Shaping a nanobody against the toxin CcdB

The starting design is a nanobody that sits against CcdB, a toxin from Pseudomonadota, using its three CDR loops and a face of its framework.

Target sequence: MGRYDVYANPEASERKQTPYFVDVQNDYIDALGTRVVVPLRRESVFGPRARNLNPAFTVGADNVVLDTAALGAVPLVDLRKAVANLRDERAAIQEALDTLFGAY

Starting design: EVQLVESGGGLVQAGGSLRLFCAASGFTFSEYLMAWLRQAPGKRREWVAMILFNGTTAQADSVKDRFTISRDNAKNTVSLQMNSLKPEDTAIYFCAALLISHGEPTKILKHWGQGTQVTVSS

In silico complex, binder last:
């Protein structure tokens, strides 16, 4: 389990809109048993993307958008096996977090 | 009305440690996501660390394992413990507060402080 790992959304009823979460946490020890994640929304149902806040990626055959404003914590027990890793997109993810916190 | 006041910056030698503090007022602190940003000379402001209202934390790759963010909701403070400091950590450090409502961009309330200078000498 590592930063930029992509997990399938465990809630099947949500997967049409939110097929995945991406892990943006890099804590050495997670005392709370949770990870900071950002939802990856299906591009076809995501509205207009804000500039650098909502970069788009491909996960397998899915076109997805980083919904940075919806970041949150997910229990480790809800995160199964990673299905992809977005480390190659880390510059875009960092820029999205910069934008979220006011570097835009 | 809303205020974020950073303190604890200064000059420190490489390998040293420093602890920054941010005092918050004028909003319901426990509902806000808190973060530290930094801006080095000639560079864009970048996110360094965040802490969610439930205490879950994340740090940027550049400061991984060296910086620890924490919050005290009773004192309305957030702090950043910075260890193993490097000259490239030299920057103005800003405290930020975000209230994110339902994931809607138009409902994100952002506040920043004035910043505190950290200078790491070799």
């Amino acid at each position: 389990m590592g930063r930029y790992d992509v997990y399938a959304n465990p809630e099947a009823s949500e997967r049409k809109q939110t097929p995945y979460f991406v892990d943006v946490q890099n804590d050495y020890i997670d005392a709370l048993g949770t990870r900071v994640v950002v939802p990856l929304r299906r591009e076809s149902v995501f509205g207009p993307r804000a500039r650098n806040l909502n970069p788009a990626f491909t996960v397998g055959a899915d076109n997805v958008v980083l919904d940075t404003a919806a970041l949150g914590a997910v229990p480790l027990v809800d995160l199964r096996k990673a299905v992809a890793n977005l480390r190659d997109e880390r510059a875009a993810i960092q820029e999205a977090l910069d934008t979220l916190f006011g570097a835009y | 009305e809303v205020q974020l006041v950073e303190s604890g910056g200064g000059l420190v030698q490489a390998g040293g440690s420093l602890r920054l503090f941010c005092a918050a007022s004028g909003f319901t602190f426990s509902e806000y996501l808190m973060a530290w940003l930094r801006q080095a000379p000639g560079k864009r402001r970048e996110w360094v660390a965040m802490i969610l209202f439930n205490g879950t934390t994340a740090q940027a790759d550049s400061v991984k394992d060296r910086f620890t963010i924490s919050r005290d909701n009773a004192k309305n403070t957030v702090s950043l413990q910075m260890n193993s400091l490097k000259p490239e950590d030299t920057a103005i450090y800003f405290c930020a507060a975000l209230l994110i409502s339902h994931g809607e961009p138009t409902k994100i309330l952002k506040h920043w402080g004035q910043g505190t200078q950290v200078t790491v000498s070799s």

Numbering is sequential along each chain. The binder's Leu33, Ala35, Leu37, Trp47, Met50 and Leu98 gather around Phe101 on a target helix, while binder Asp61 forms a salt bridge with target Arg3. Every structure, gain, loss and unchanged result here is a computational estimate, with no measurement behind it. Mutations are always in the binder.

What happens with tryptophan in place of Leu33, which touches target Leu71 and Phe101 from CDR1, and tyrosine in place of Thr56, which hydrogen-bonds to target Thr34 and touches Val36 from CDR2? The mutant is a poorer predicted binder than the start and has no reliable pose. The rings may crowd the interface, but neither can be blamed alone.

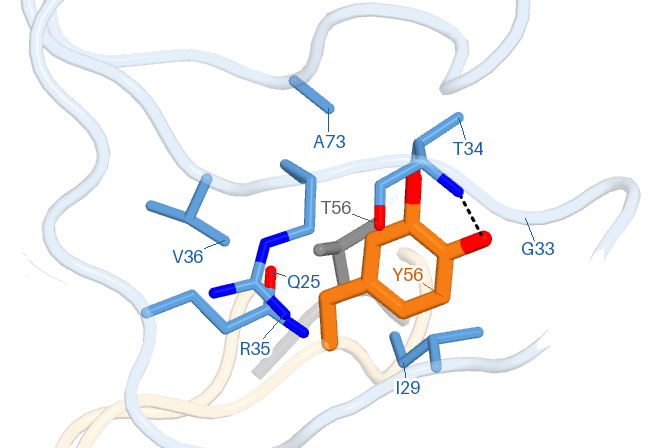
Tyrosine (orange) in place of Thr56 (gray), with target residues including Thr34 and Val36 in blue. The close-ups each come from a single predicted structure, whose polar contacts are dashed; the text follows the consensus of the predictions, so the two can differ.

How about aspartate in place of CDR2's Met50, which lies against target Leu71, Leu97 and Phe101, plus glycine in place of CDR3's Lys110, which hydrogen-bonds to the target backbone at Thr99 and Leu100? The pair is computed to be strongly unfavorable, and its placement is uncertain. Burying a charge and removing lysine's hydrogen bonds could both contribute.

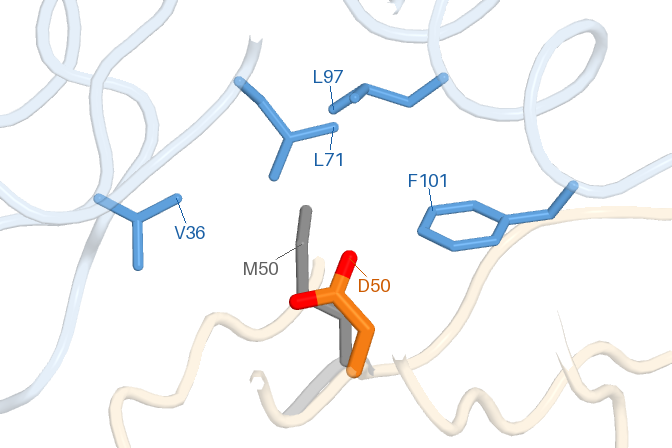
Aspartate in place of Met50, overlaid on the earlier pose beside target Leu71, Leu97 and Phe101.

Does methionine in place of Ile100 matter, where CDR3 grazes target Ala69, Leu71 and Leu100? Predicted binding is about the same, so the start remains the running best. Methionine rests on target Ala69 and Leu71, while binder Arg44 trades its salt bridge with target Glu95 for contact with Tyr104. These changes may cancel.

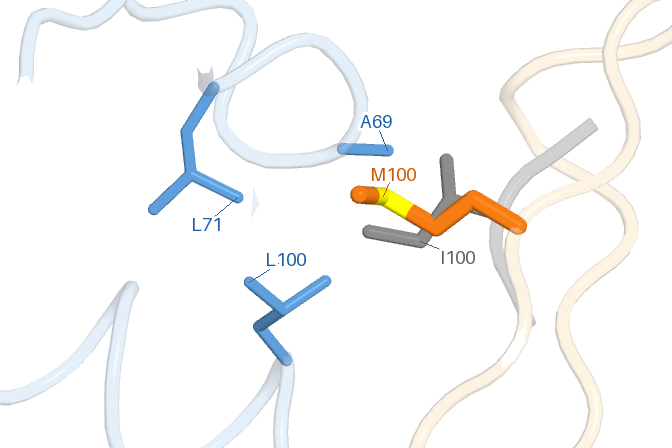
Methionine in place of Ile100, with target Ala69, Leu71 and Leu100.

What does isoleucine do in place of Thr56, the hydrogen-bond partner of target Thr34? It gives a poorer predicted binder, without a dependable pose. Isoleucine is branched like threonine but is larger and lacks the hydroxyl, and either difference may matter.

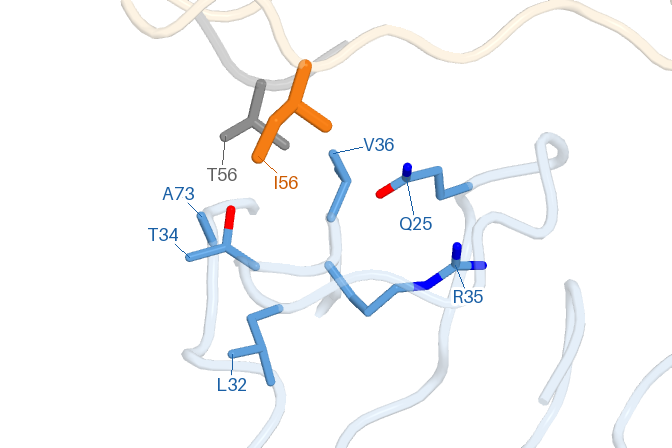
Isoleucine in place of Thr56, near target Thr34 and Val36.

And isoleucine in place of Leu33, against target Leu71 and Phe101? This mutation is computed to be favorable, and the mutant becomes the running best. Ile33 keeps only the Phe101 contact, so added contacts do not explain the gain. Its branching may suit the local backbone.

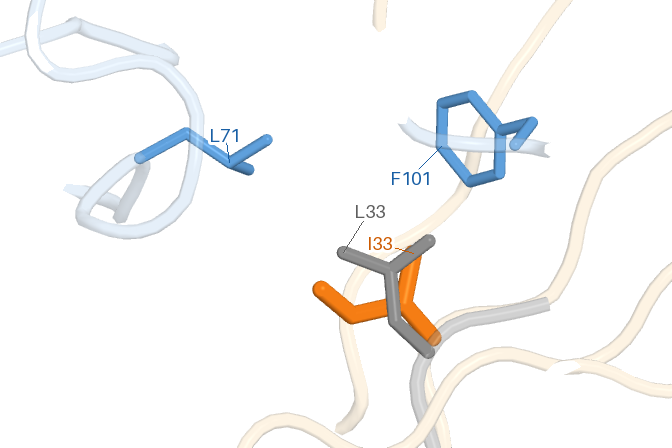
Isoleucine in place of Leu33, with target Leu71 and Phe101.

What follows from tyrosines in place of CDR2's Leu52, which touches target Val36, Gly72 and Ala73, and Gln59, whose backbone bonds to target Arg3 and Asn26? The mutant is a far poorer predicted binder than the running best and cannot be placed with confidence. A ring at 52 may not fit, though the two effects cannot be separated.

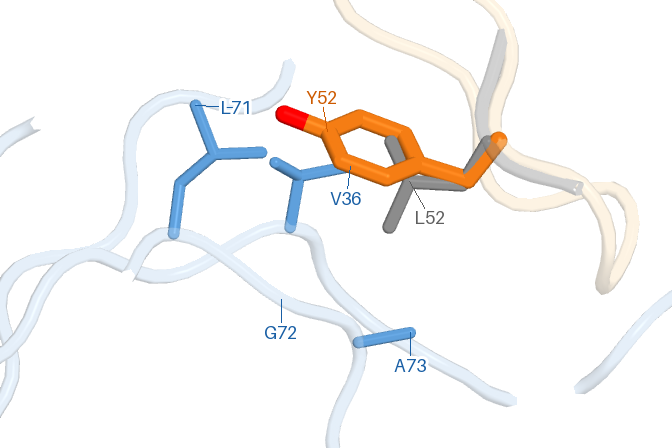
Tyrosine in place of Leu52, overlaid on the earlier pose beside target Val36, Gly72 and Ala73.

How does the design fare with lysine in place of Met50, now against target Val36, Leu97 and Phe101, and tryptophan in place of CDR3's Leu98, against target Leu100 and Phe101? The combination is computed to be very unfavorable, and no clear pose emerges. Charge, bulk or both probably disturb the hydrophobic cluster around Phe101.

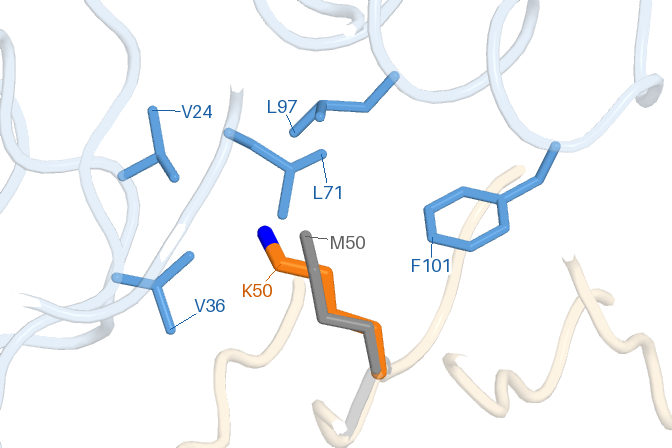
Lysine in place of Met50, overlaid on the earlier pose beside target Val36, Leu97 and Phe101.

What about serine in place of Thr56, which bonds to target Thr34 and touches Val36 and Ala73? The result is a better predicted binder and the new running best. Serine keeps the hydrogen bond and sheds the packing, and binder Met50 loses contact with target Leu97. The site seems to prefer a hydroxyl with little bulk.

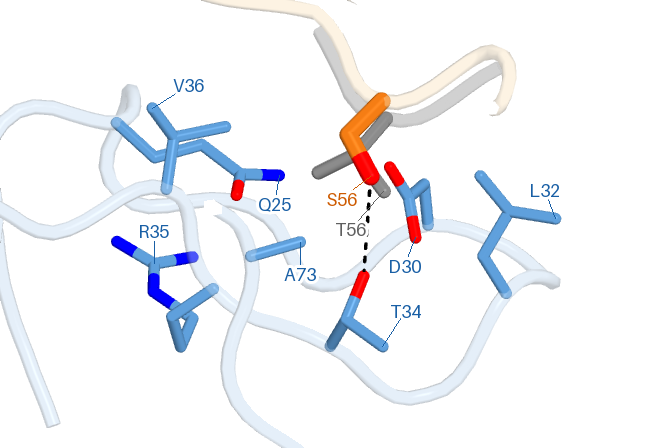
Serine in place of Thr56, near target Thr34, Val36 and Ala73.

What comes of glutamate in place of Ser101 and threonine in place of Leu109, two CDR3 residues without lasting target contact? Together they are computed to be favorable, and both are carried forward. Neither new residue engages the target consistently, so the contacts leave this gain unexplained.

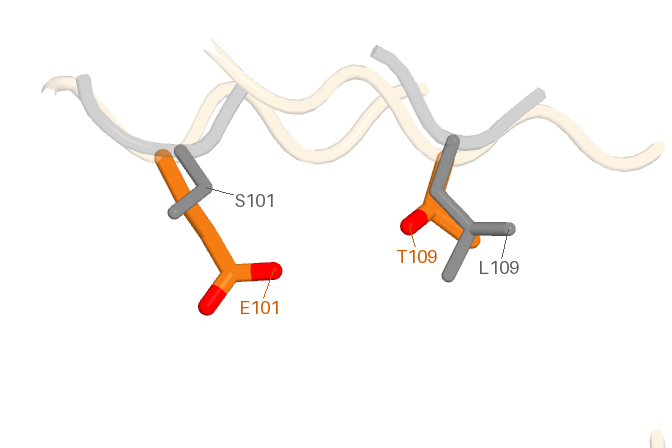
Glutamate in place of Ser101 and threonine in place of Leu109, with no target residue near enough to draw.

How does phenylalanine serve in place of Leu98, against target Leu100 and Phe101? This mutant is a much poorer predicted binder. The ring touches Phe101 but loses Leu100, and binder Lys110 loses a hydrogen bond to the backbone of target Gly102. Shape apparently matters here as well as hydrophobicity.

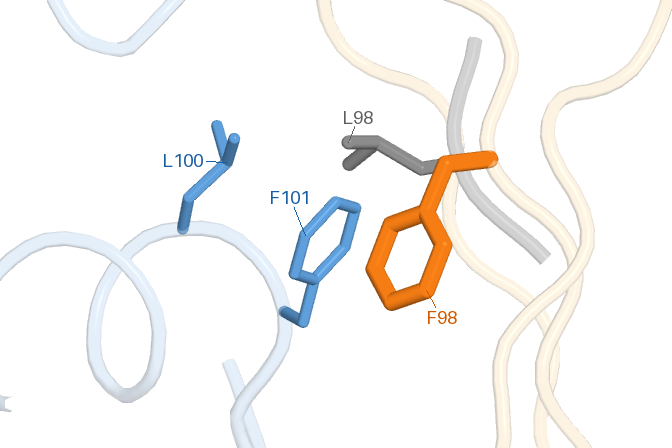
Phenylalanine in place of Leu98, with target Leu100 and Phe101.

What if lysine stands in place of Ser56, the partner of target Thr34, and aspartate in place of Leu98, the neighbor of target Leu100 and Phe101? The pair is computed to be highly unfavorable, leaving the pose unresolved. Lysine may be too long, and aspartate would bring charge to a nonpolar patch.

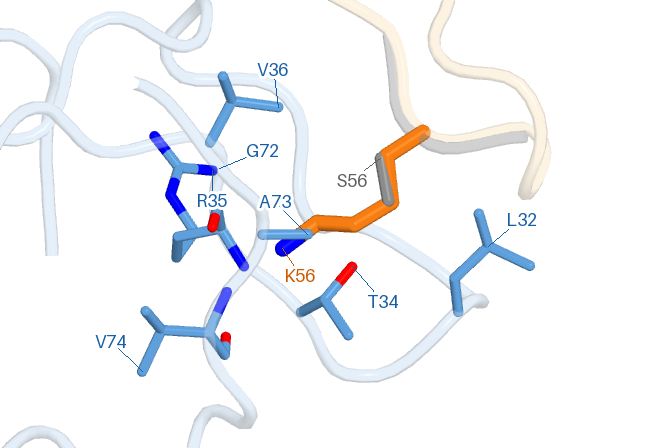
Lysine in place of Ser56, overlaid on the earlier pose beside target Thr34 and Val36.

What is the effect of asparagine in place of Gln59, whose backbone now bonds only to target Arg3, with tyrosine in place of CDR3's Ile108, which brushes target Ala69 and Leu100? A better predicted binder results and takes over as the running best. Asn59 adds a backbone hydrogen bond and packing with target Asn26, and Tyr108 settles against Ala69 and Leu100, although binder Lys64 loses a salt bridge with target Asp27. Either closer fit could account for the gain.

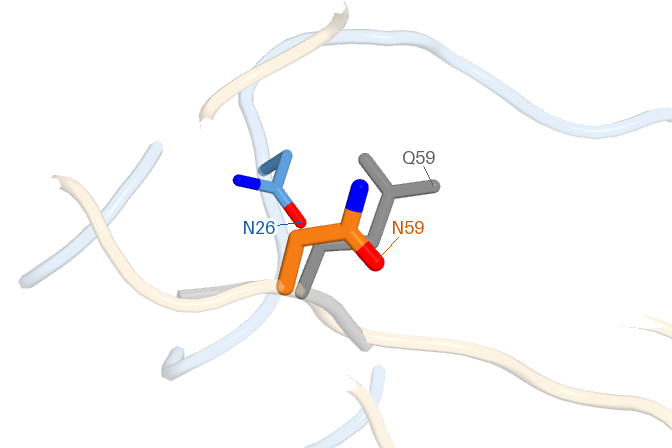
Asparagine in place of Gln59, with target Asn26.

How about glycine in place of Leu98, beside target Leu100 and Phe101? The mutation is computed to be strongly unfavorable, with no trustworthy pose. Removing the side chain probably leaves a hole that leucine fills well.

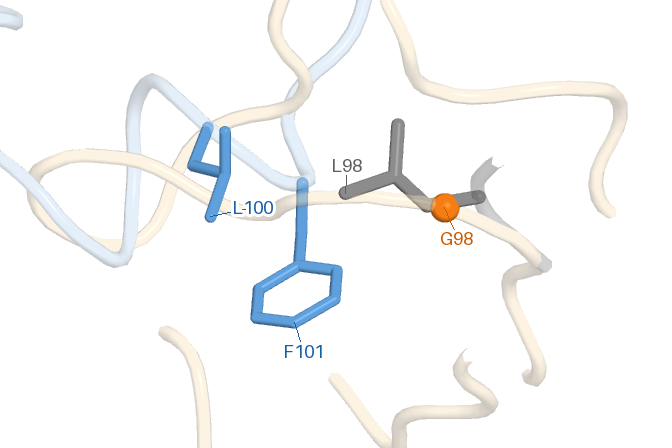
Glycine in place of Leu98, overlaid on the earlier pose beside target Leu100 and Phe101.

What does phenylalanine bring in place of Ala35, which touches target Phe101 from CDR1? It makes a poorer predicted binder. The ring still meets Phe101, and gains elsewhere include binder Arg44's salt bridge with target Glu95. However, binder Leu37 loses Phe101, and binder Trp47 and Lys110 lose hydrogen bonds to target Gln94 and Thr99, respectively. The extra bulk may shift the interface.

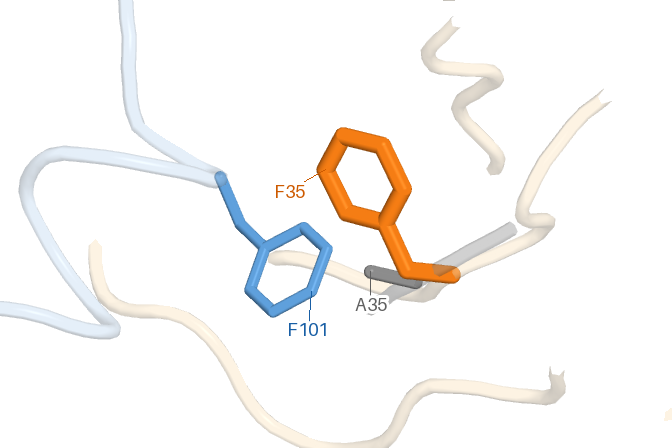
Phenylalanine in place of Ala35, with target Phe101.

And glutamine in place of Ala58, where CDR2 lightly meets target Val24, Gln25 and Asn26? The mutant is a far poorer predicted binder whose position is uncertain. There may be too little room against this loop for a longer side chain.

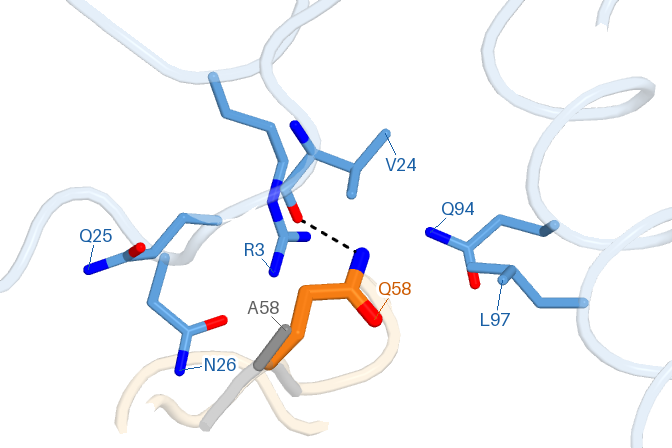
Glutamine in place of Ala58, near target Val24, Gln25 and Asn26.

What happens with tyrosine in place of Ser56, bonded to target Thr34, and isoleucine in place of Asn59, bonded through its backbone to target Arg3 and Asn26? The pair is computed to be very unfavorable. Those bonds persist, Tyr56 adds packing with target Leu32, Thr34 and Ala73, and binder Trp47 adds packing with target Asp98, so the contacts do not explain the loss. Bulk at 56 or lost polarity at 59 may be responsible.

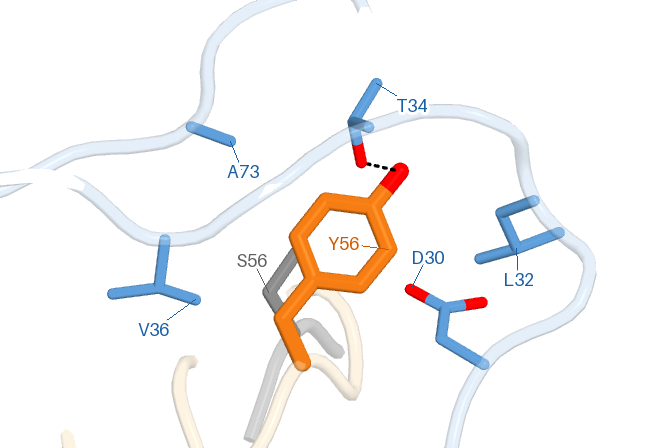
Tyrosine in place of Ser56, near target Leu32, Thr34 and Ala73.

The best design overall carries Ile33, Ser56, Asn59, Glu101, Tyr108 and Thr109, and is a far better predicted binder than the start.

Final design: EVQLVESGGGLVQAGGSLRLFCAASGFTFSEYIMAWLRQAPGKRREWVAMILFNGSTANADSVKDRFTISRDNAKNTVSLQMNSLKPEDTAIYFCAALLIEHGEPTKYTKHWGQGTQVTVSS

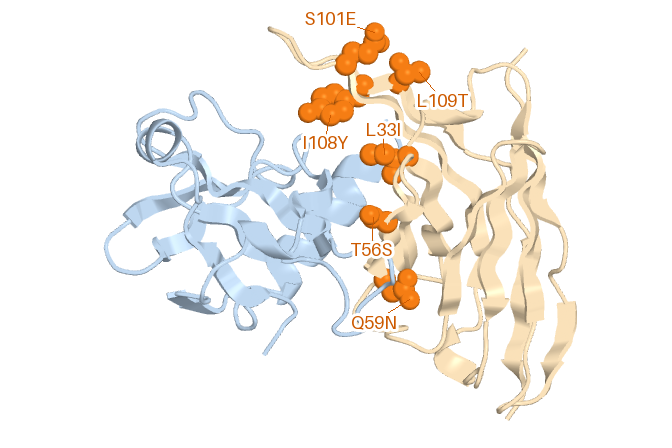
The final complex, with the target pale blue, the binder pale orange and side chains that differ from the start as orange spheres.

The predictions favor a closely fitted hydrophobic cradle for target Phe101, built from binder Ile33, Ala35, Leu37, Trp47, Met50 and Leu98. Position 35 does better small, and leucine at 98 outperforms both phenylalanine and glycine. Around this core, the favored binder offers a small hydroxyl at 56 to target Thr34, keeps alanine at 58, and retains the polar links made by its Asp61, Lys110 and Trp112. Its Asn59 and Tyr108 are supported only as a pair, as are Glu101 and Thr109.

The predictions argue against added bulk at binder positions 35, 56, 58 and 98. Charge at 50 or 98 also looks worth avoiding, though that evidence comes only from double mutants.